# Shaping a minibinder for a Spirosoma response regulator

The target is a response regulator from the bacterium Spirosoma, or possibly a single domain of it. The site combines a helical surface bearing methionine and aromatic side chains, a cluster of aspartates and a neighboring loop.

Target sequence: MIDTPTPWIALLDDDEDDFMFWQYGFDNWAKTISLKWFVSAESFLGEAAKAANRPTAIVLDGVVPTDDQEAWLTTFLGHVCCQNIPVFMLSGQFNQEQQQRFLALGASGYLVKPTSFQELQDIILKVVDKQGPPVASL

Starting binder, 68 residues: SRMEEIGDRAWALSYRNPTARRLLREAVLTVQAVEADPSLSPEQRDRRFDEFAEAAEPIVEEIERALQ

The binder's first helix and the loop after it lie against target residues K113 to F117. Its second helix runs from target D15 and D17 across M20, F21 and Y24. Each variant is made from, and compared with, the working design, meaning the best so far. All structures and outcomes here come from computation, not measurement.

## 1. W11->L

Binder W11, in the first helix, touches target F21, L120 and P114 through F117, and hydrogen-bonds to the P114 backbone. With leucine there, predicted affinity rises, and the swap is kept.

L11 retains target T115, S116 and F117, and binder A12 now meets T115, although binder V28 loses target F21 and F117. The smaller side chain may let the helix settle closer to the loop.

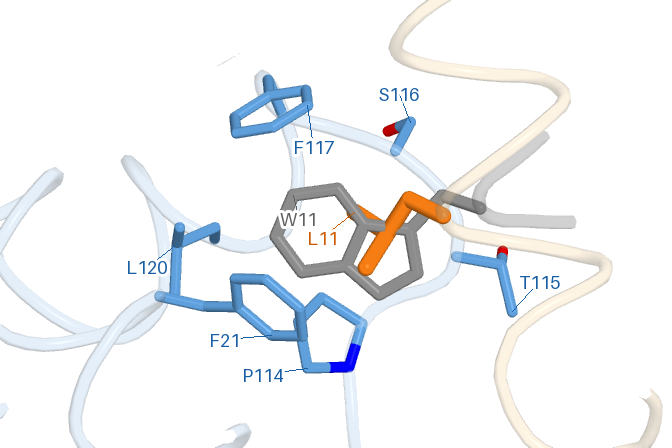
W11->L, with the old side chain in gray, the new one in orange and target residues, including F21, P114 and F117, in blue. These views use one predicted model apiece and draw its polar contacts as dashes; the description keeps to bonds found in a majority of the models.

## 2. V28->I

In the second helix, binder V28 rests against target M20 and Y24. Isoleucine is predicted to be tolerated, with no clear gain. It also reaches target F21, but that apparently adds little, and the working design keeps valine.

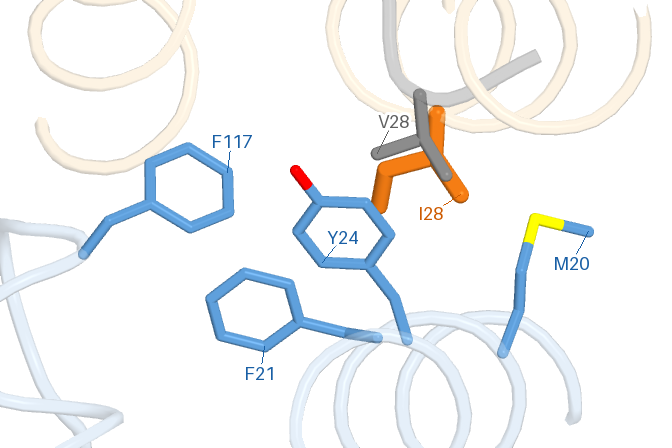
V28->I beside target M20, F21, Y24 and F117.

## 3. L24->M and Q32->V

Both swaps are in the second helix, where binder L24 contacts target F21 and F117, and binder Q32 contacts target Y24. Predicted affinity falls, so neither is kept.

Methionine preserves leucine's partners, but valine only grazes Y24, and binder L11 loses target F117. Thinner packing may be the cause, though the blame cannot be divided between the swaps.

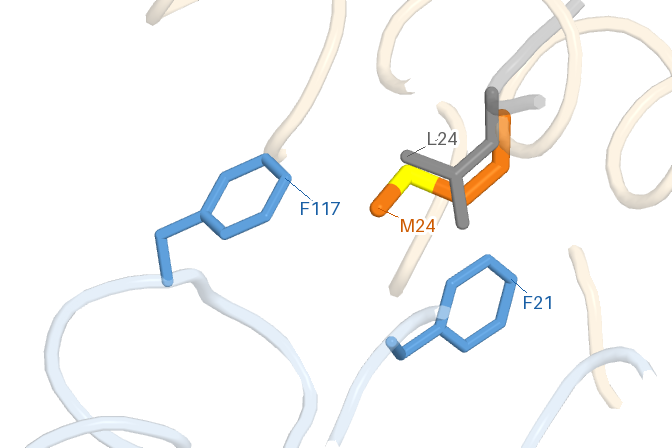
L24->M with target F21 and F117.

## 4. G7->D and R21->H

Binder G7, in the first helix, just brushes target F117, while binder R21, in the second, forms salt bridges with target D15 and D17. The pair is predicted to be severely damaging and is dropped.

No reliable bound arrangement emerges. Histidine, shorter and mostly neutral, probably cannot replace arginine's salt bridges, and aspartate brings charge near a hydrophobic ring. Either could be responsible.

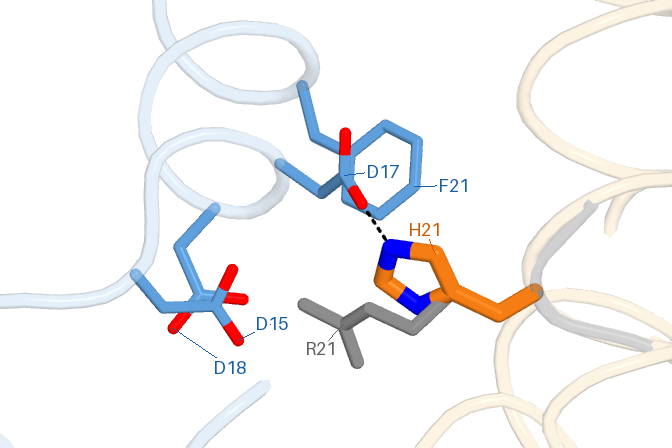
R21->H near target D15, D17, D18 and F21.

## 5. A27->F and E35->R

Neither A27 nor E35, both in the binder's second helix, makes consistent contact with the target. Together the swaps are predicted to be advantageous, and both join the working design.

Binder F27 packs against target F117, and binder R35 hydrogen-bonds to target N28, while binder Q32 leaves target Y24. The gain could come from aromatic packing, arginine's long polar reach or both.

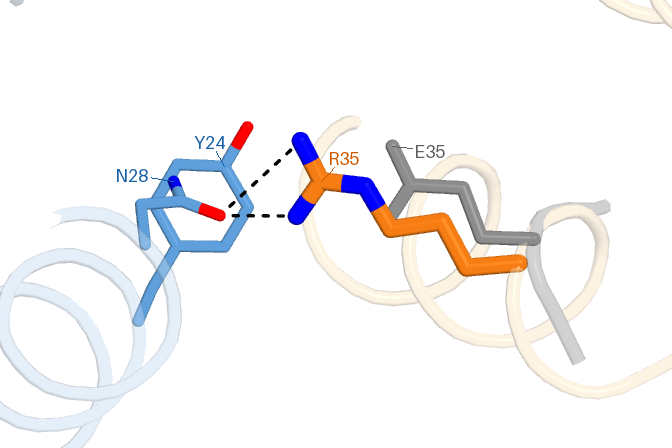
E35->R with target Y24 and N28.

## 6. L11->K

Binder L11 sits against target T115, S116 and F117. With lysine, predicted affinity is far lower, and leucine stays. The binder can no longer be placed with confidence, plausibly because burying a charge in this snug spot is costly.

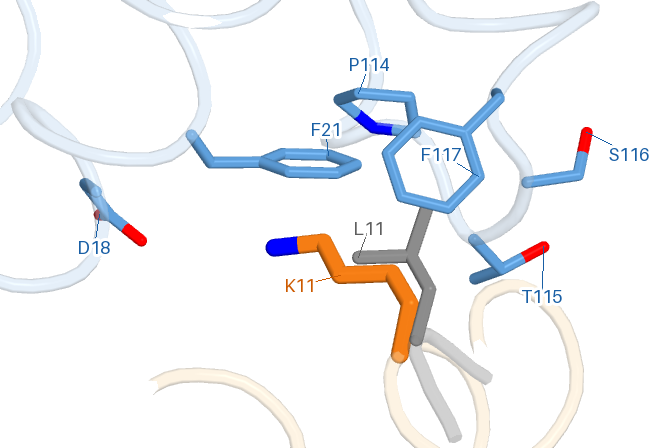
L11->K among target D18, F21 and P114 through F117.

## 7. D8->Y

Binder D8, in the first helix, touches target S116 and hydrogen-bonds to the backbone of target F117. Predicted affinity falls steeply with tyrosine, which is discarded.

The modelled complex is too uncertain to read contacts from. Aspartate's compact carboxylate is well suited to accepting a backbone hydrogen bond, and a bulky ring probably cannot reproduce that geometry.

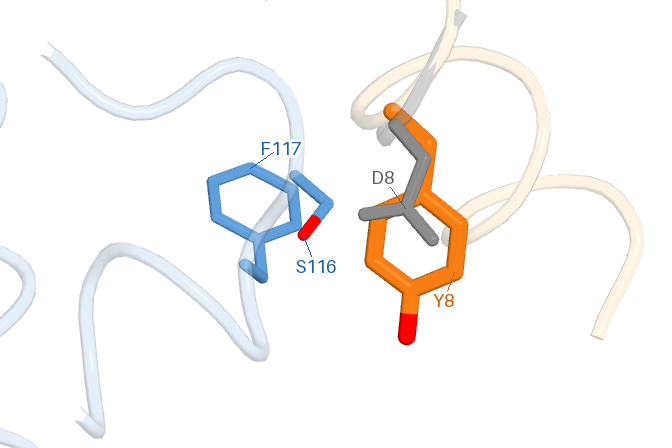
D8->Y next to target S116 and F117.

## 8. D8->V and R21->N

This variant changes binder D8, which bonds to the target's F117 backbone, and binder R21, which pairs with target D15 and D17. Predicted affinity is much lower, and the working design stands.

There is no dependable pose. Valine's side chain cannot hydrogen-bond and asparagine has no charge, so both polar attachments may be lost.

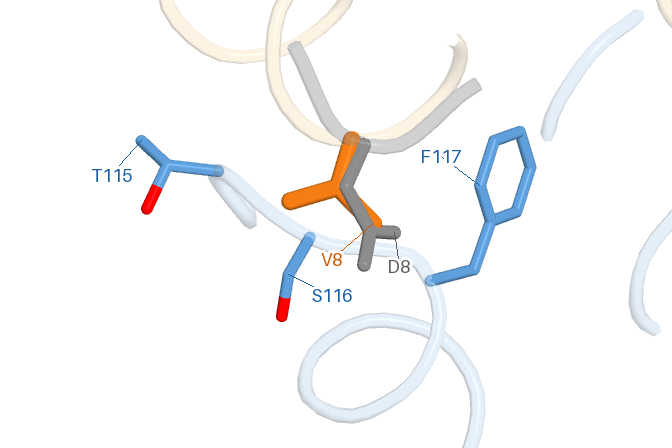
D8->V laid onto the working design's pose, with target T115, S116 and F117.

## 9. L11->H and L24->V

Binder L11 contacts target T115 through F117, and binder L24 contacts target F21 and F117. Replacing both is predicted to be highly damaging, so the leucines remain.

The binder finds no convincing placement. A polar ring and a shorter side chain might each loosen the hydrophobic packing around F117, but their effects are not separated.

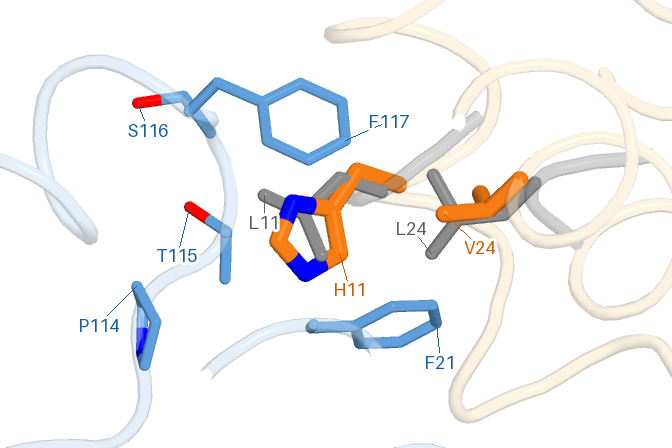
L11->H and L24->V with target F21 and P114 through F117.

## 10. L11->K and R25->Q

Binder L11 lies on target T115 through F117. Binder R25, in the second helix, forms a salt bridge with target D17 and leans on M20. Predicted affinity falls sharply, and the variant is set aside.

Again the pose is uncertain. L11->K did similar harm alone, so this says little about glutamine, even though it removes a charge.

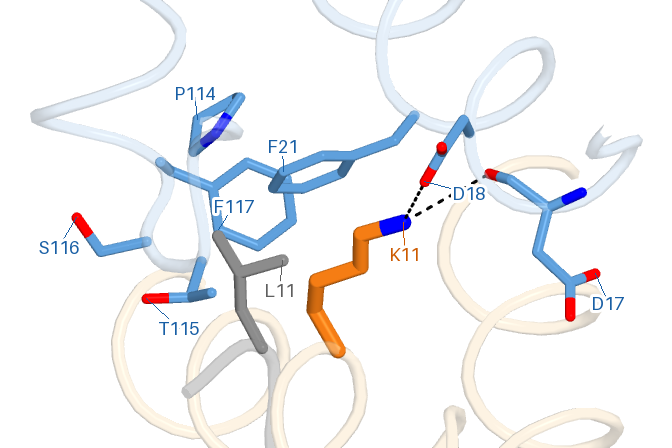
L11->K with target residues including D17, D18, F21 and F117.

## 11. L24->M and F27->L

Binder L24 and F27 both touch target F117, and L24 also meets target F21. Predicted affinity is about the same, and the working design is unchanged.

Methionine keeps both partners, while binder L27 hardly reaches F117. This suggests the ring is dispensable, at least alongside methionine, and hints that Q32->V contributed to the loss in variant 3.

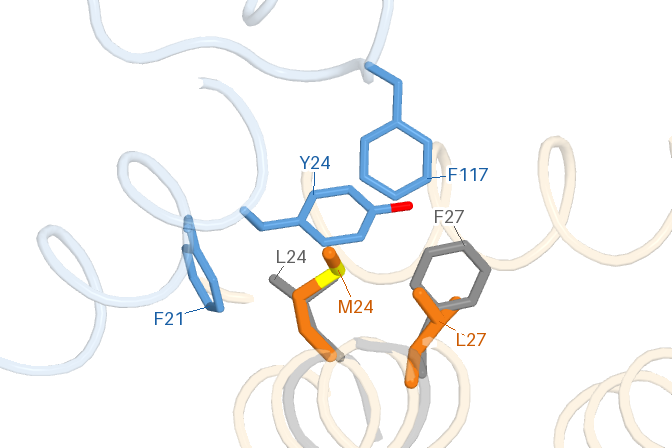
L24->M and F27->L beside target F21, Y24 and F117.

## 12. V31->Y

Binder V31, in the second helix, packs against target Y24. Tyrosine is predicted to be damaging and is not adopted.

It still touches Y24, but binder R21 loses its packing against target D17. The larger ring may nudge the helix enough to disturb its far end.

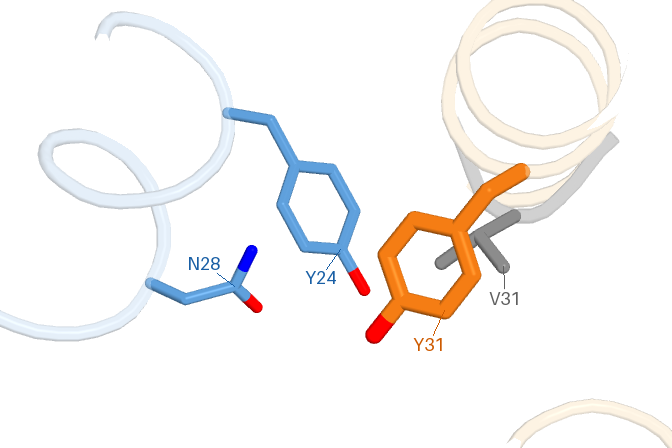
V31->Y near target Y24 and N28.

## 13. A12->L

In the first helix, binder A12 touches target T115. Leucine is predicted to be tolerated without benefit, so alanine stays. The larger side chain finds no partner beyond T115, suggesting there is room here but little more to grip.

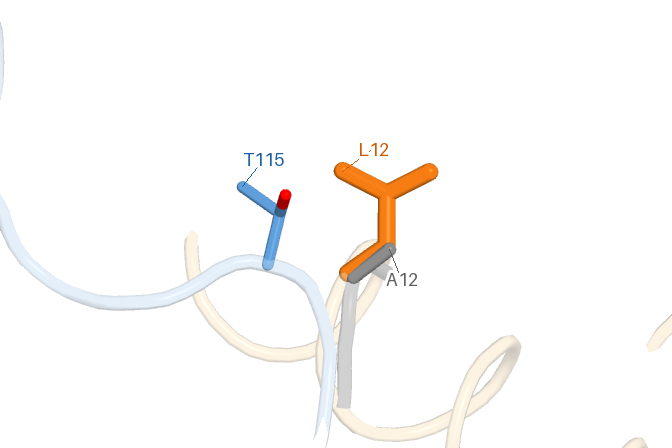
A12->L with target T115.

## 14. D8->T

Threonine replaces binder D8, the partner of target S116 and the F117 backbone. Predicted affinity is far lower, and aspartate is retained.

T8 only skims target T115 and F117 and makes no backbone hydrogen bond. Binder Y15 also loses its bond to the target's P114 backbone. Being small and polar is apparently not enough at position 8.

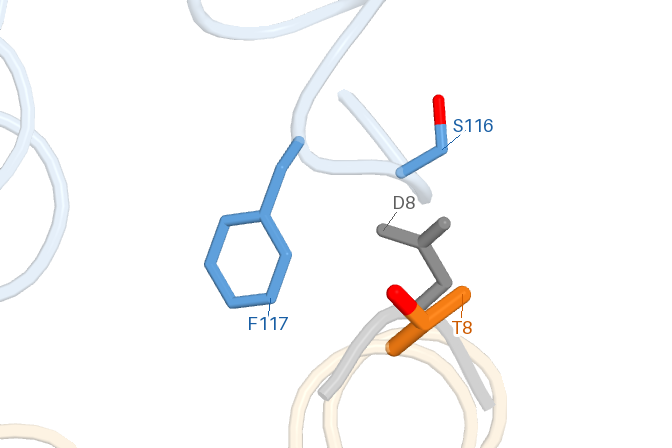
D8->T beside target S116 and F117.

## 15. A12->P and Y15->R

Binder A12 touches target T115. Binder Y15, in the loop after the first helix, contacts target K113 and P114 and hydrogen-bonds to the P114 backbone. The pair is predicted to be very damaging and is left behind.

Proline still meets T115 and arginine keeps the backbone bond, but its positive charge sits near that of K113, and binder D8 loses its packing against target S116. Charge repulsion, distortion of the helix by proline, or both could explain the drop.

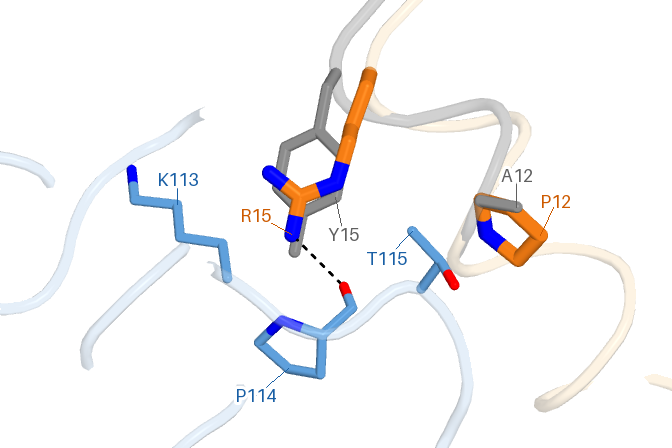
Y15->R and A12->P with target K113, P114 and T115.

## 16. D8->E

Binder D8 touches target S116 and bonds to the F117 backbone; glutamate carries the same charge one carbon farther out. Predicted affinity falls, and D8 stays.

E8 keeps both interactions and adds packing against F117, but binder A12 loses target T115 and binder Y15 loses its bond to target P114. The extra length may displace the helix, while the surviving bond could explain why the loss is milder than with tyrosine or threonine.

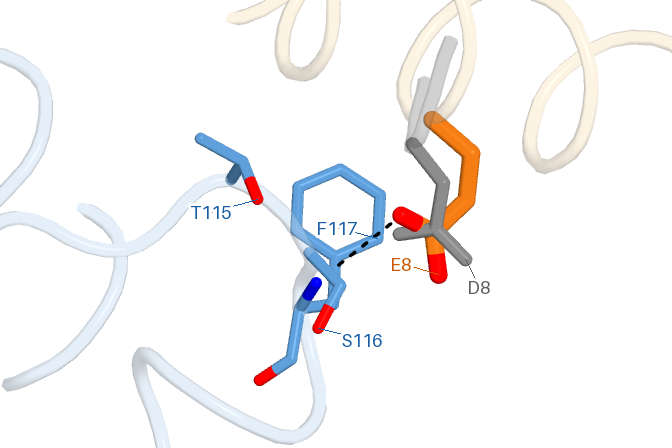
D8->E against target T115, S116 and F117.

## 17. V28->I

Binder V28 now contacts target M20, F21 and Y24. With isoleucine, predicted affinity is higher, and the swap enters the working design.

I28 has the same partners, so the contacts alone do not explain the gain. This swap was neutral in variant 2, before the binder acquired F27 and R35. Perhaps those changes seat the helix so that an extra methyl group fits more usefully.

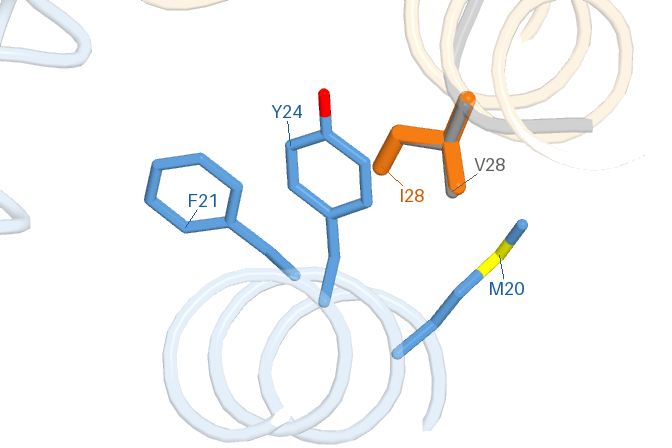
V28->I with target M20, F21 and Y24.

## 18. L13->R and V31->T

Binder L13, in the first helix, has no lasting target contact, while binder V31 rests on target Y24. Predicted affinity falls a long way, and neither swap is kept.

R13 stays off the target and T31 still touches Y24, yet binder Y15 loses its bond to target P114 and binder L29 leaves target M20. Arginine may unsettle the binder's own fold, or threonine's hydroxyl may suit the aromatic surface poorly.

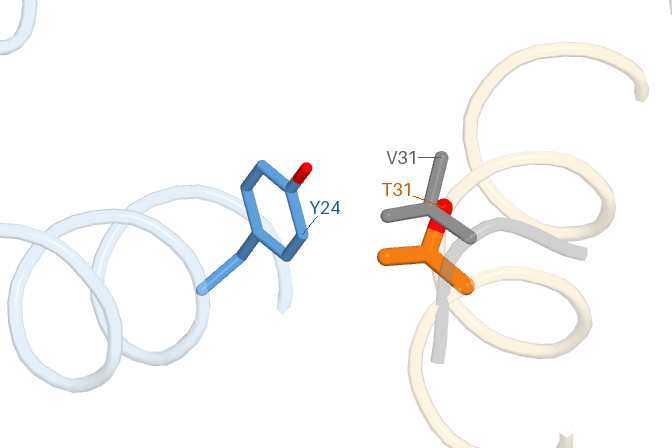
V31->T next to target Y24.

## 19. S41->N

Binder S41 lies in a loop and does not consistently touch the target. Predicted affinity is essentially unchanged with asparagine, so serine remains. N41 makes no regular contact either, which likely explains the indifference.

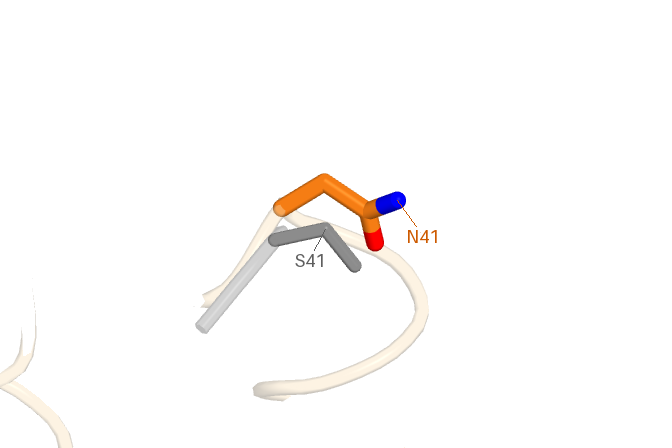
S41->N, with no target residue close enough to draw.

## The resulting design

The best design carries W11->L, A27->F, V28->I and E35->R. Its predicted affinity is far higher than that of the starting binder, and its interface is modelled with confidence.

Final sequence: SRMEEIGDRALALSYRNPTARRLLREFILTVQAVRADPSLSPEQRDRRFDEFAEAAEPIVEEIERALQ

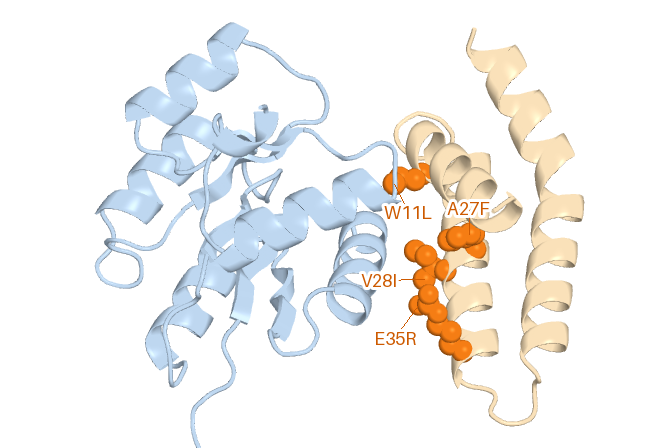
The whole final complex, with the target in pale blue, the binder in pale orange and side chains that differ from the start as orange spheres.

## What this target wants from a binder

Along target K113 to F117, the predictions favor a precise fit. Binder D8 and Y15 hydrogen-bond to the backbone of target F117 and P114, respectively, and aspartate outperforms every replacement tried at position 8, even glutamate. Between them, binder position 11 does best with a medium-sized hydrophobic side chain, leucine rather than tryptophan.

On the target's hydrophobic patch of M20, F21, Y24 and F117, they favor nonpolar packing from binder L24, I28, L29 and V31, with isoleucine's advantage depending on the surrounding design. At one end, binder R21 and R25 pair with the target's aspartates, though neither was changed alone. At the other, binder R35 reaches target N28. It is favored together with binder F27, whose ring appears replaceable.

The predictions argue against lysine at binder position 11, tyrosine at 31 and changes at 8. Combined swaps also suggest caution about removing the charge at binder position 21, placing a positive charge beside target K113, putting proline in the first helix or making the binder's hydrophobic positions polar.